# Substitutions in a minibinder designed against basic blue protein

The target was basic blue protein from Pentapetalae: MPSQGRGSATKALAMSAILLVSLTLHLKTAQAIDYVVGDAEGWTFTSEGWGKGKTFKAGDNLIFKYDNQLHNVAIVDANTYNTCKIPPGTKSSTSGNDKIALKEGTNYFVCTILGHCDAGVRLRVTAS

The starting design was a 64-residue helical minibinder: EIYVELLEQFKKMSDEEFEEAVEEFAEEYRKAKRAGKADRELRELEYFYRGQYKKRTGKEFDFN

Here is the predicted structure of the unmutated complex.
């Protein structure tokens, strides 16, 4: 049996195993999860309670699907979320299909159309 | 806006009145669905009633 090939194959297997484990760990730690807000219903009046019981990580994405003639999406601060008093000039997305990455900490989203935030088109998500 | 008005009305209702209002809407919604007249705005209004019912009662309402 050629001993020369044995030493080289053993090193190659060891390096392949280390690379595999490193890649697996890297993929696990880098993998973002995409969540469709509201599941089949999308971004609408049932959205406020959707995140309950779910665990989110920073870098996970929320997908907002909606009719852009009926809703929009704005990222807001805690006070705006809690009061639904939306400052003039608040930036909003009206694409109807938005992908927004979660930041570490609490993320707040509202629809800025009059009455919609109070009516439940808002979402608070905490990501760790 | 209709949702602002409905929210104000719901605040003034007793739990029994609220339940009746949801049931009345559900009957109209089902009628519209059977007639093929449940458009996008009516489906959004159904989502509004569904959300308000769950928020106030903790229960799911069946609009089908």
């Amino acid at each position: 049996m050629p001993s020369q090939g044995r030493g080289s194959a053993t090193k190659a297997l060891a390096m392949s195993a280390i690379l595999l484990v490193s890649l697996t760990l890297h993929l696990k730690t880098a993998q973002a999860i995409d969540y469709v807000v509201g599941d089949a219903e999308g971004w609408t009046f049932t959205s406020e309670g959707w995140g309950k019981g779910k665990t989110f990580k920073a870098g996970d994405n929320l997908i907002f699907k909606y009719d852009n003639q009926l809703h929009n999406v704005a990222i807001v601060d805690a006070n705006t979320y809690n009061t639904c008093k939306i400052p003039p000039g608040t930036k909003s997305s009206t694409s109807g299909n938005d992908k927004i990455a979660l930041k570490e900490g609490t993320n707040y989203f509202v629809c800025t159309i009059l009455g919609h935030c109070d009516a439940g088109v808002r979402l608070r998500v905490t990501a760790s | 806006e209709i949702y602002v008005e409905l929210l104000e009305q719901f605040k003034k209702m007793s739990d029994e009145e609220f339940e009746e209002a949801v049931e009345e809407f559900a009957e109209e919604y089902r009628k519209a669905k059977r007639a093929g007249k449940a458009d996008r705005e009516l489906r959004e209004l159904e989502y509004f009633y569904r959300g308000q019912y769950k928020k106030r009662t903790g229960k799911e309402f069946d609009f089908n």

The site on the target was mostly loops, with the hydrophobic F45, L70 and L114, the polar T44, T46, Q69 and H71, and the acidic E41, E48 and D67. Target H116, D118 and A119 lay in helical structure. The binder approached with its N-terminus and helices 1 and 3.

None of these binders was made or assayed, so every structure and binding effect here is a prediction. Each variant was built from, and compared with, the best design so far, called the parent.

## 1. E1K, E44D, Q52L, K55R

Binder E1 lay against target L114. In helix 3, E44 hydrogen-bonded to target T44 and H71, Q52 bonded to the backbone of target A119, and K55 formed a salt bridge with target E48.

The variant ranked far lower. D44, a methylene shorter than glutamate, lost its hydrogen bonds, L52 left the interface, and K1 only grazed target L114. R55 traded the salt bridge for bonds to the target backbone, which apparently did not compensate.

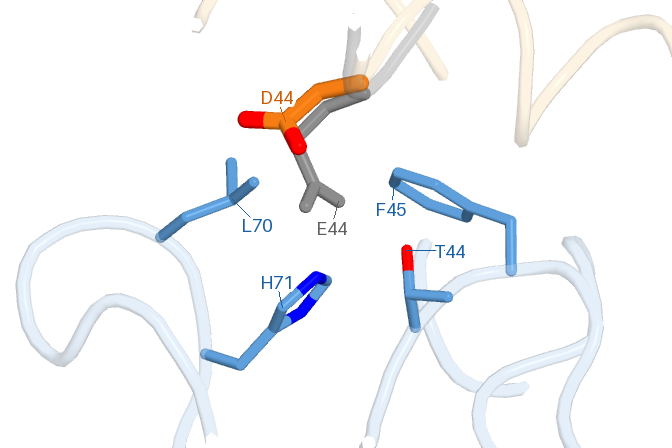
E44D beside target T44, F45, L70 and H71, with the old side chain gray, the new one orange and target residues blue. Dashes in these pictures mark polar contacts in a single prediction; the text follows the consensus of the predictions, so the two can differ.

## 2. E1F, G51A

Binder E1 rested on target L114, while G51, in helix 3, hardly reached target F45 and T46.

The predicted effect was positive, and this variant became the parent. F1 kept the contact with target L114, A51 settled against target F45, and binder K55 gained a bond to the backbone of target D118, although binder R40 lost its salt bridge to target D67. Both substitutions put nonpolar groups against nonpolar partners, and alanine favors helices more than glycine does, so either could have helped.

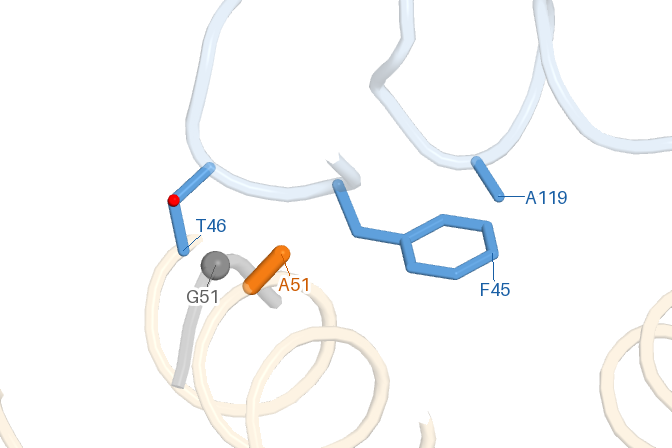
G51A with target F45, T46 and A119.

## 3. R40N, E41H, E44H, Y47N

Along helix 3, R40 touched target D67, E41 grazed target L70, E44 bonded to target T44 and H71, and Y47 covered target E41, T44 and F45.

This combination underperformed badly in silico. N40 and H41 made no lasting contact, and H44 kept only its contact with target L70. N47 bonded to target T44 and the F45 backbone, but that probably could not offset the losses at binder positions 40 and 44.

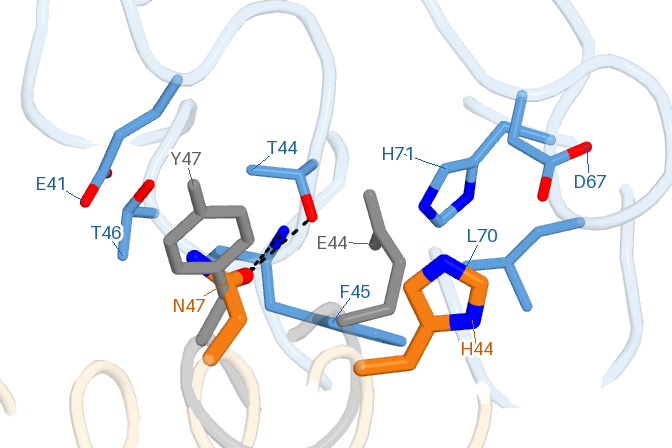
Y47N and E44H with target E41, T44, F45, L70 and H71.

## 4. V4S, Y47F, Y49L, Q52Y

Binder V4 met target L114 from helix 1, Y47 lay over target E41, T44 and F45, and Q52 bonded to the target A119 backbone. Y49 had no regular partner on the target.

The variant fell far below the parent, and its position on the target was uncertain. Losing valine's hydrophobic surface or glutamine's amide may have mattered, but no contacts could be trusted to show it.

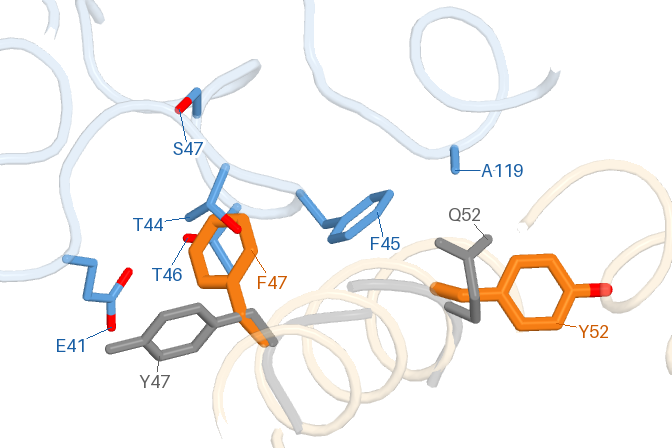
Y47F and Q52Y laid onto the parent's pose, near target T44, F45 and A119.

## 5. V4A, R40G, Y47D, A51Y

Binder V4 touched target L114 and R40 touched target D67, while Y47 and A51 both met target F45.

The predicted effect was strongly negative, with no reliable binding geometry. Aspartate at position 47 may have been repelled by target E41, and glycine may have weakened helix 3.

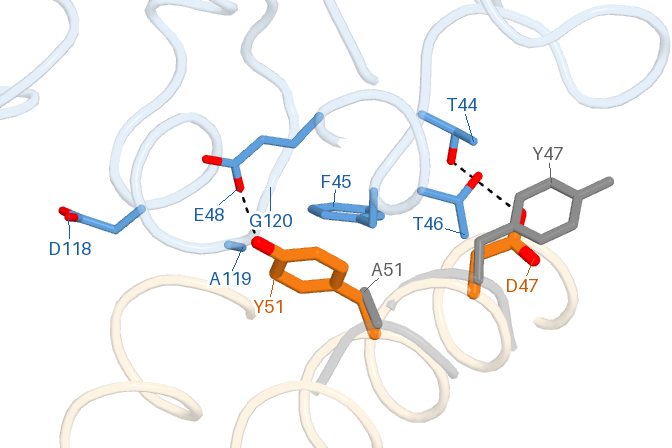
A51Y and Y47D with target T44, F45, T46 and A119.

## 6. E44Q, R50S

Binder E44 bonded to target T44 and H71, and R50, further along helix 3, formed a salt bridge with target E41.

The pair ranked much lower. Q44 preserved the hydrogen bonds and binder R40 regained its bridge to target D67, but S50 lost touch with the target. The missing R50 bridge was the most visible explanation, although removing the charge at position 44 may also have been costly.

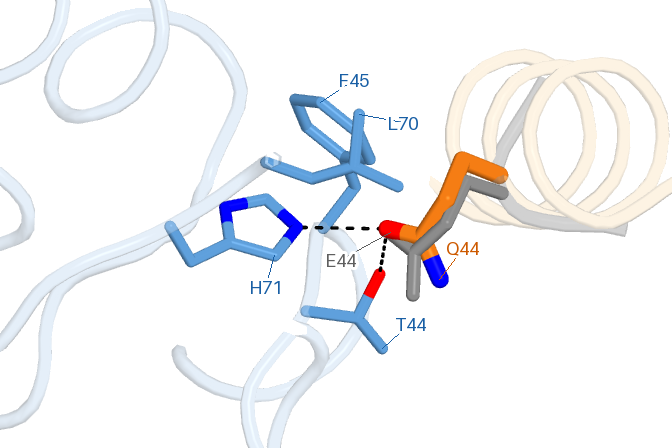
E44Q with target T44, F45, L70 and H71.

## 7. R40Q, E41Q, E44S, A51S

These helix 3 substitutions replaced R40 beside target D67, E41 near target L70, E44 between target T44 and H71, and A51 against target F45.

In silico, the variant did far worse and could not be placed with confidence. Serine was probably too short to replace the bonds of binder E44, and a poorer match than alanine for an aromatic ring.

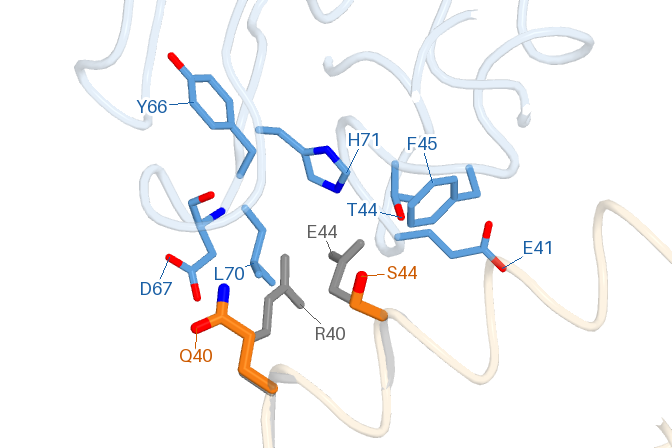
E44S and R40Q laid onto the parent's pose, near target T44, D67, L70 and H71.

## 8. R50A, A51V

Binder R50 paired with target E41, and its neighbor A51 sat against target F45.

The ranking dropped steeply, and the modelled pose was unreliable. Alanine cannot form a salt bridge, and β-branched valine suits helices poorly; either could have been responsible.

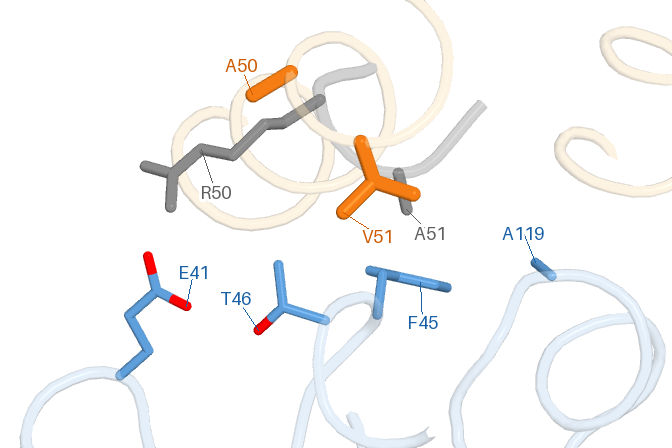
A51V and R50A with target E41, F45, T46 and A119.

## 9. F1E, Y3F, E41R, A51I

Binder F1 rested on target L114, Y3 on target F45 and H116, and A51 on target F45. Binder E41 just reached target L70.

The variant ranked far beneath the parent. E1 exchanged its contact for a hydrogen bond to target H116, F3 and I51 kept the same partners, and R41 leaned on target L70. With so little lost, the contacts did not explain the size of the drop.

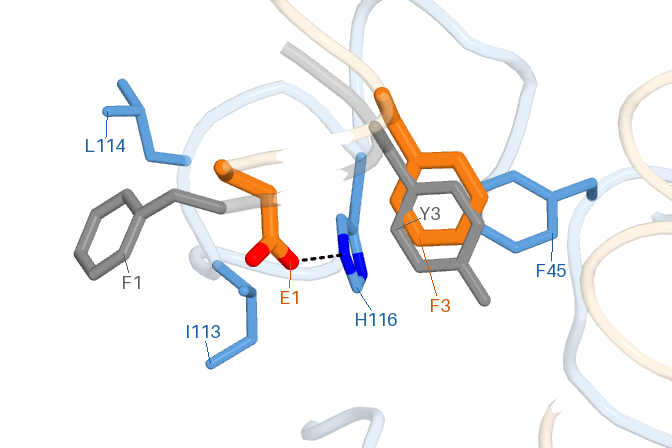
Y3F and F1E with target F45, I113, L114 and H116.

## 10. L7E, E44G, Y47F, R50K

In helix 1, L7 touched target A119. In helix 3, E44 bonded to target T44 and H71, Y47 covered target E41, T44 and F45, and R50 bridged to target E41.

A large negative effect was predicted, and no dependable pose emerged. Glycine removed the bonding side chain at position 44, while E7 may have been repelled by target D118. Whether lysine could replace R50 remained open.

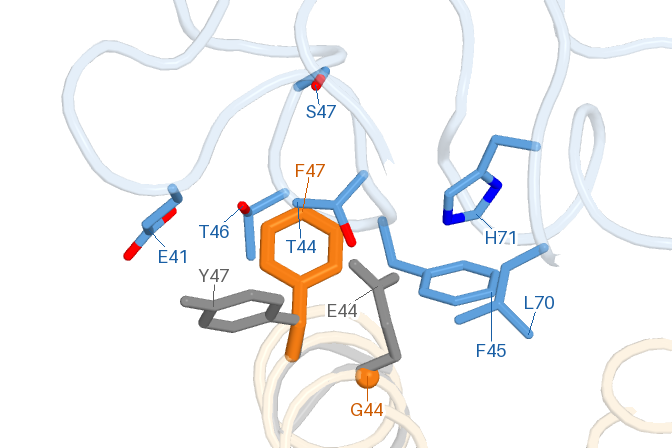
Y47F and E44G laid onto the parent's pose, near target T44, F45, L70 and H71.

## 11. F1M, E41F, F48T, R50T

Binder F1 contacted target L114, E41 brushed target L70, F48 lay against target F45 and A119, and R50 paired with target E41.

This set heavily underperformed the parent in silico, leaving its placement in doubt. The threonines removed an aromatic ring and a positive charge from helix 3, both plausible causes.

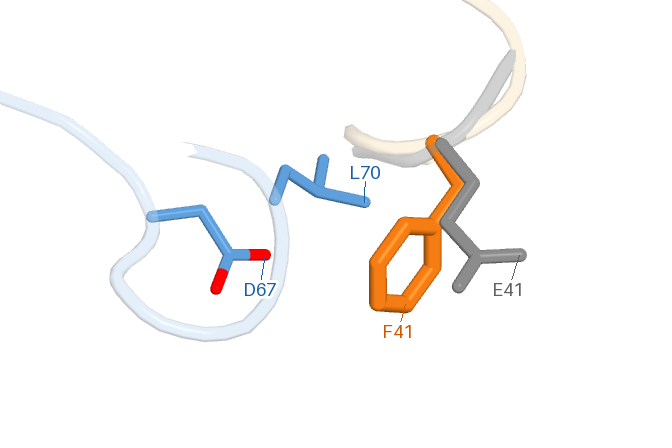
E41F laid onto the parent's pose, near target D67 and L70.

## 12. E41P, A51G

Binder E41 made only glancing contact with target L70, whereas A51 sat against target F45.

The variant ranked much lower. P41 had no lasting partner, and G51 only skimmed target F45 and T46. Proline and glycine both tend to destabilize helices, so the drop could not be assigned to the missing methyl group alone.

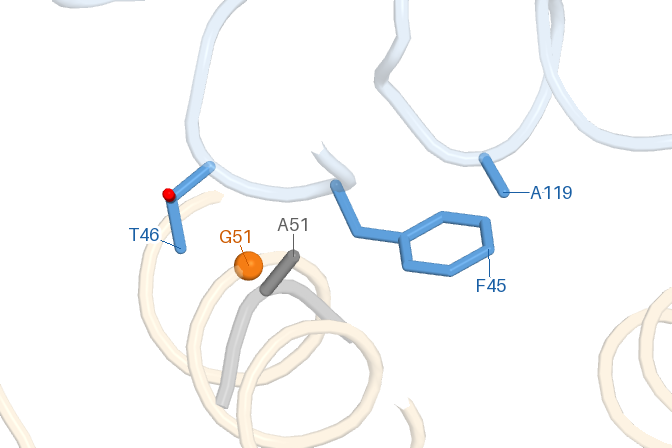
A51G with target F45, T46 and A119.

## 13. L7R, E19G, E41H, Y47R

Binder L7 touched target A119, E41 grazed target L70, and Y47 spread over target E41, T44 and F45. E19, in helix 2, had no regular target contact.

The variant outperformed the parent in silico and replaced it. R7 reached target D118 as well as A119, R47 touched only target T44, and G19 and H41 added no contacts. Binder R40 regained its bridge to target D67 and bonded to target Q69, while binder E44 also met target F45. Every substitution made the binder's net charge more positive, which may have suited this acidic site, but none was isolated.

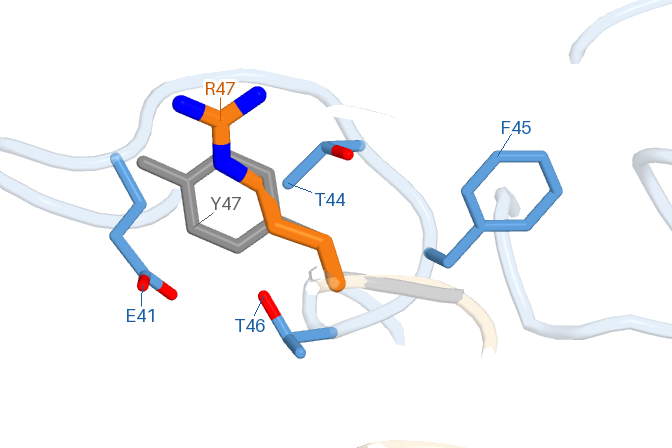
Y47R with target E41, T44, F45 and T46.

## 14. E44I, R50F

In the new parent, E44 bonded to target T44 and H71 while resting against target F45 and L70. R50 still bridged to target E41.

The predicted effect was sharply negative, and the pose was uncertain. Neither hydrophobic replacement could supply the original polar interactions, which probably accounted for the decline.

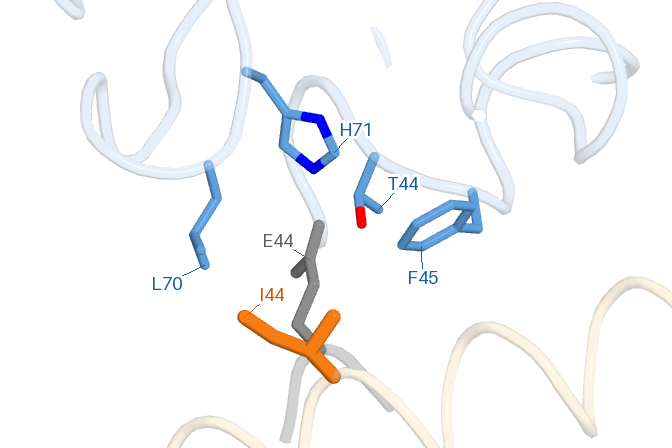
E44I with target T44, F45, L70 and H71.

## 15. F1I, V4H, R40Y, K55R

Binder F1 and V4 flanked target L114, R40 engaged target D67 and Q69, and K55 engaged target E48 and the D118 backbone.

The ranking was essentially unchanged, so the parent was kept. I1 only brushed target L114, but H4 held that contact, and Y40 lay against target D67 and L70. R55 kept the backbone bond and touched target A119, though it sat near the like-charged target R122. New contacts, including a bond from binder R47 to target T44, may have balanced the lost salt bridges.

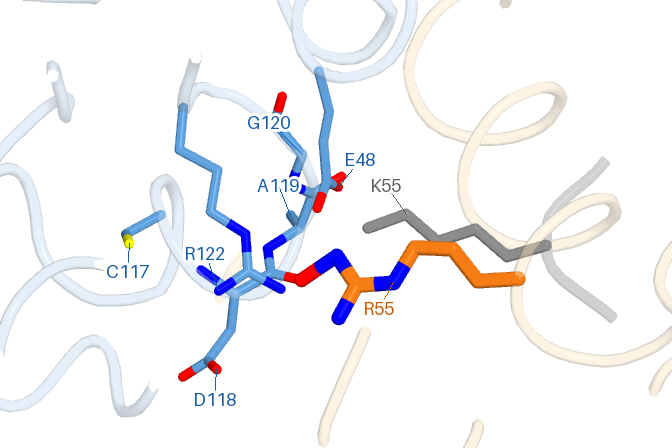
K55R with target E48, D118, A119 and R122.

## 16. R7F, F48I, Q52R, K55R

Binder R7, F48 and Q52 all met target A119, with R7 also touching target D118 and F48 touching target F45. K55 engaged target E48 and the D118 backbone.

The variant ranked far lower. F7 touched target F45, G115 and A119, and R55 kept the lysine's interactions. However, I48 lost target A119, R52 lost the backbone bond, and binder A51 came away from target F45, suggesting that helix 3 fitted less closely.

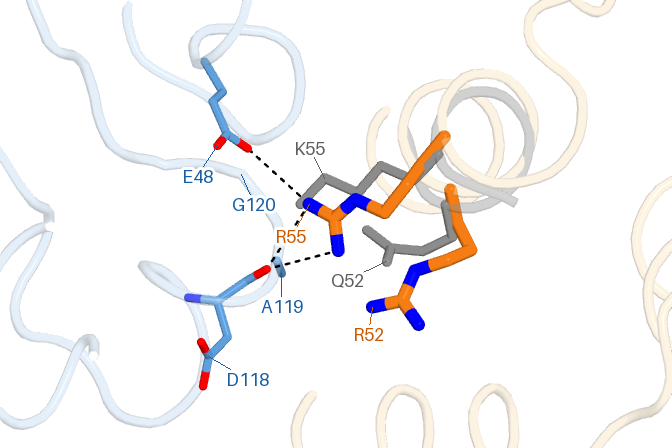
K55R and Q52R with target E48, D118, A119 and G120.

## 17. R7D, R47Y, Q52I, K55E

Binder R7 lay against target D118 and A119, R47 touched target T44, Q52 bonded to the target A119 backbone, and K55 paired with target E48.

These changes underperformed by a wide margin in silico and gave no trustworthy pose. Placing acids near target D118 and E48 probably introduced repulsion, and isoleucine could not make the side-chain hydrogen bond.

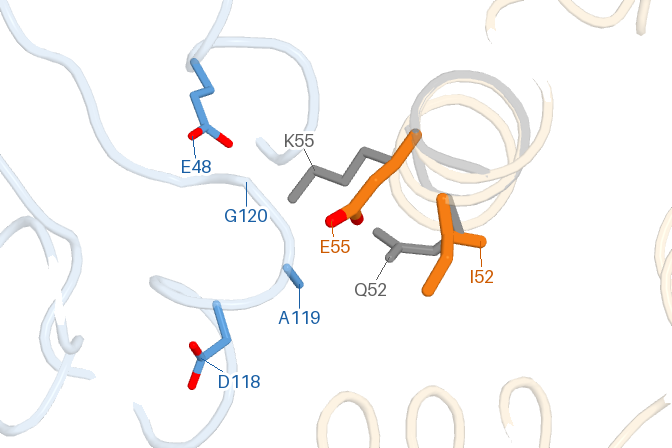
K55E and Q52I laid onto the parent's pose, near target E48, D118 and A119.

## 18. R30K, R47A, A51Y, K54F

Binder R47 touched target T44, and A51 met target F45 and T46. R30, in helix 2, and K54, in helix 3, had no lasting target contacts.

The predicted effect was large and negative. Y51 touched target F45, A119 and G120 and bonded to target E48, but A47 only skimmed the surface, and K30 and F54 stayed clear. Binder Q52 lost its backbone bond and binder E44 lost some packing, so the bulky tyrosine may have gained contacts at its neighbors' expense.

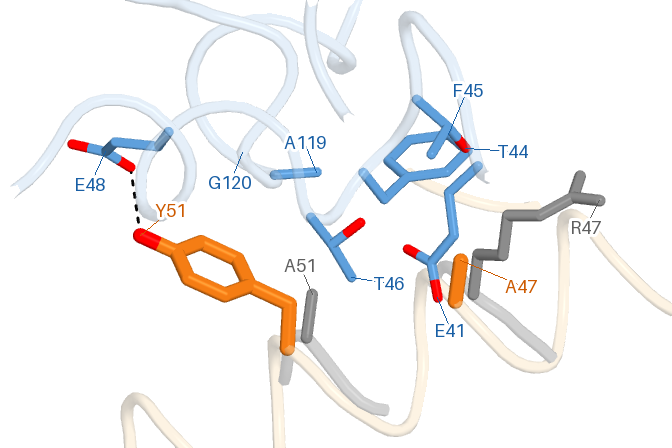
A51Y and R47A with target T44, F45, T46, E48 and A119.

## What the target wants from a binder

The best design was variant 13, which carried E1F, L7R, E19G, E41H, Y47R and G51A. It ranked higher than the start and had a confidently predicted interface.

Its sequence was: FIYVELREQFKKMSDEEFGEAVEEFAEEYRKAKRAGKADRHLRELERFYRAQYKKRTGKEFDFN

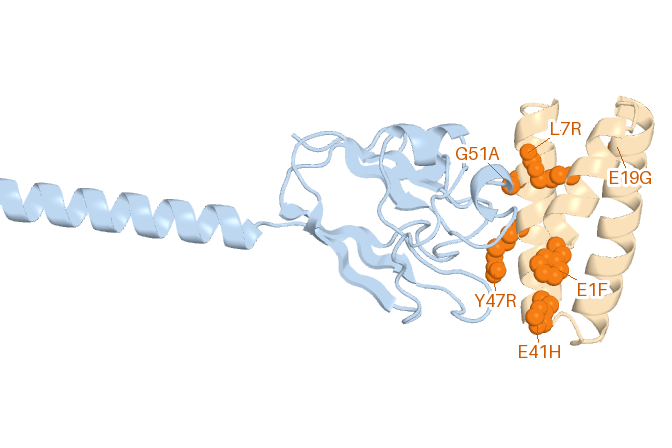
The final complex, with the target pale blue, the binder pale orange and side chains that differ from the start as orange spheres.

Because substitutions always came in groups, lessons about single positions are inferences. The predictions favored a hydrophobic core around target F45, formed by binder Y3, F48 and a small alanine at 51, with F1 and V4 covering target L114.

Around that core, they favored glutamate at binder position 44 for target T44 and H71, arginine at 50 for target E41, and glutamine at 52 for the target A119 backbone. Every variant that altered one of these ranked far lower. Arginines at binder positions 7 and 47 accompanied an improvement. Binder R40 and K55 paired with target D67 and E48, but those positions looked more tolerant, as did 1 and 4.

The predictions disfavored acids at binder positions 7, 47 and 55, smaller side chains at 48, anything larger than alanine at 51, and glycine or proline in helix 3. Extra contacts at one position did not guarantee a higher ranking, especially when established hydrogen bonds were lost.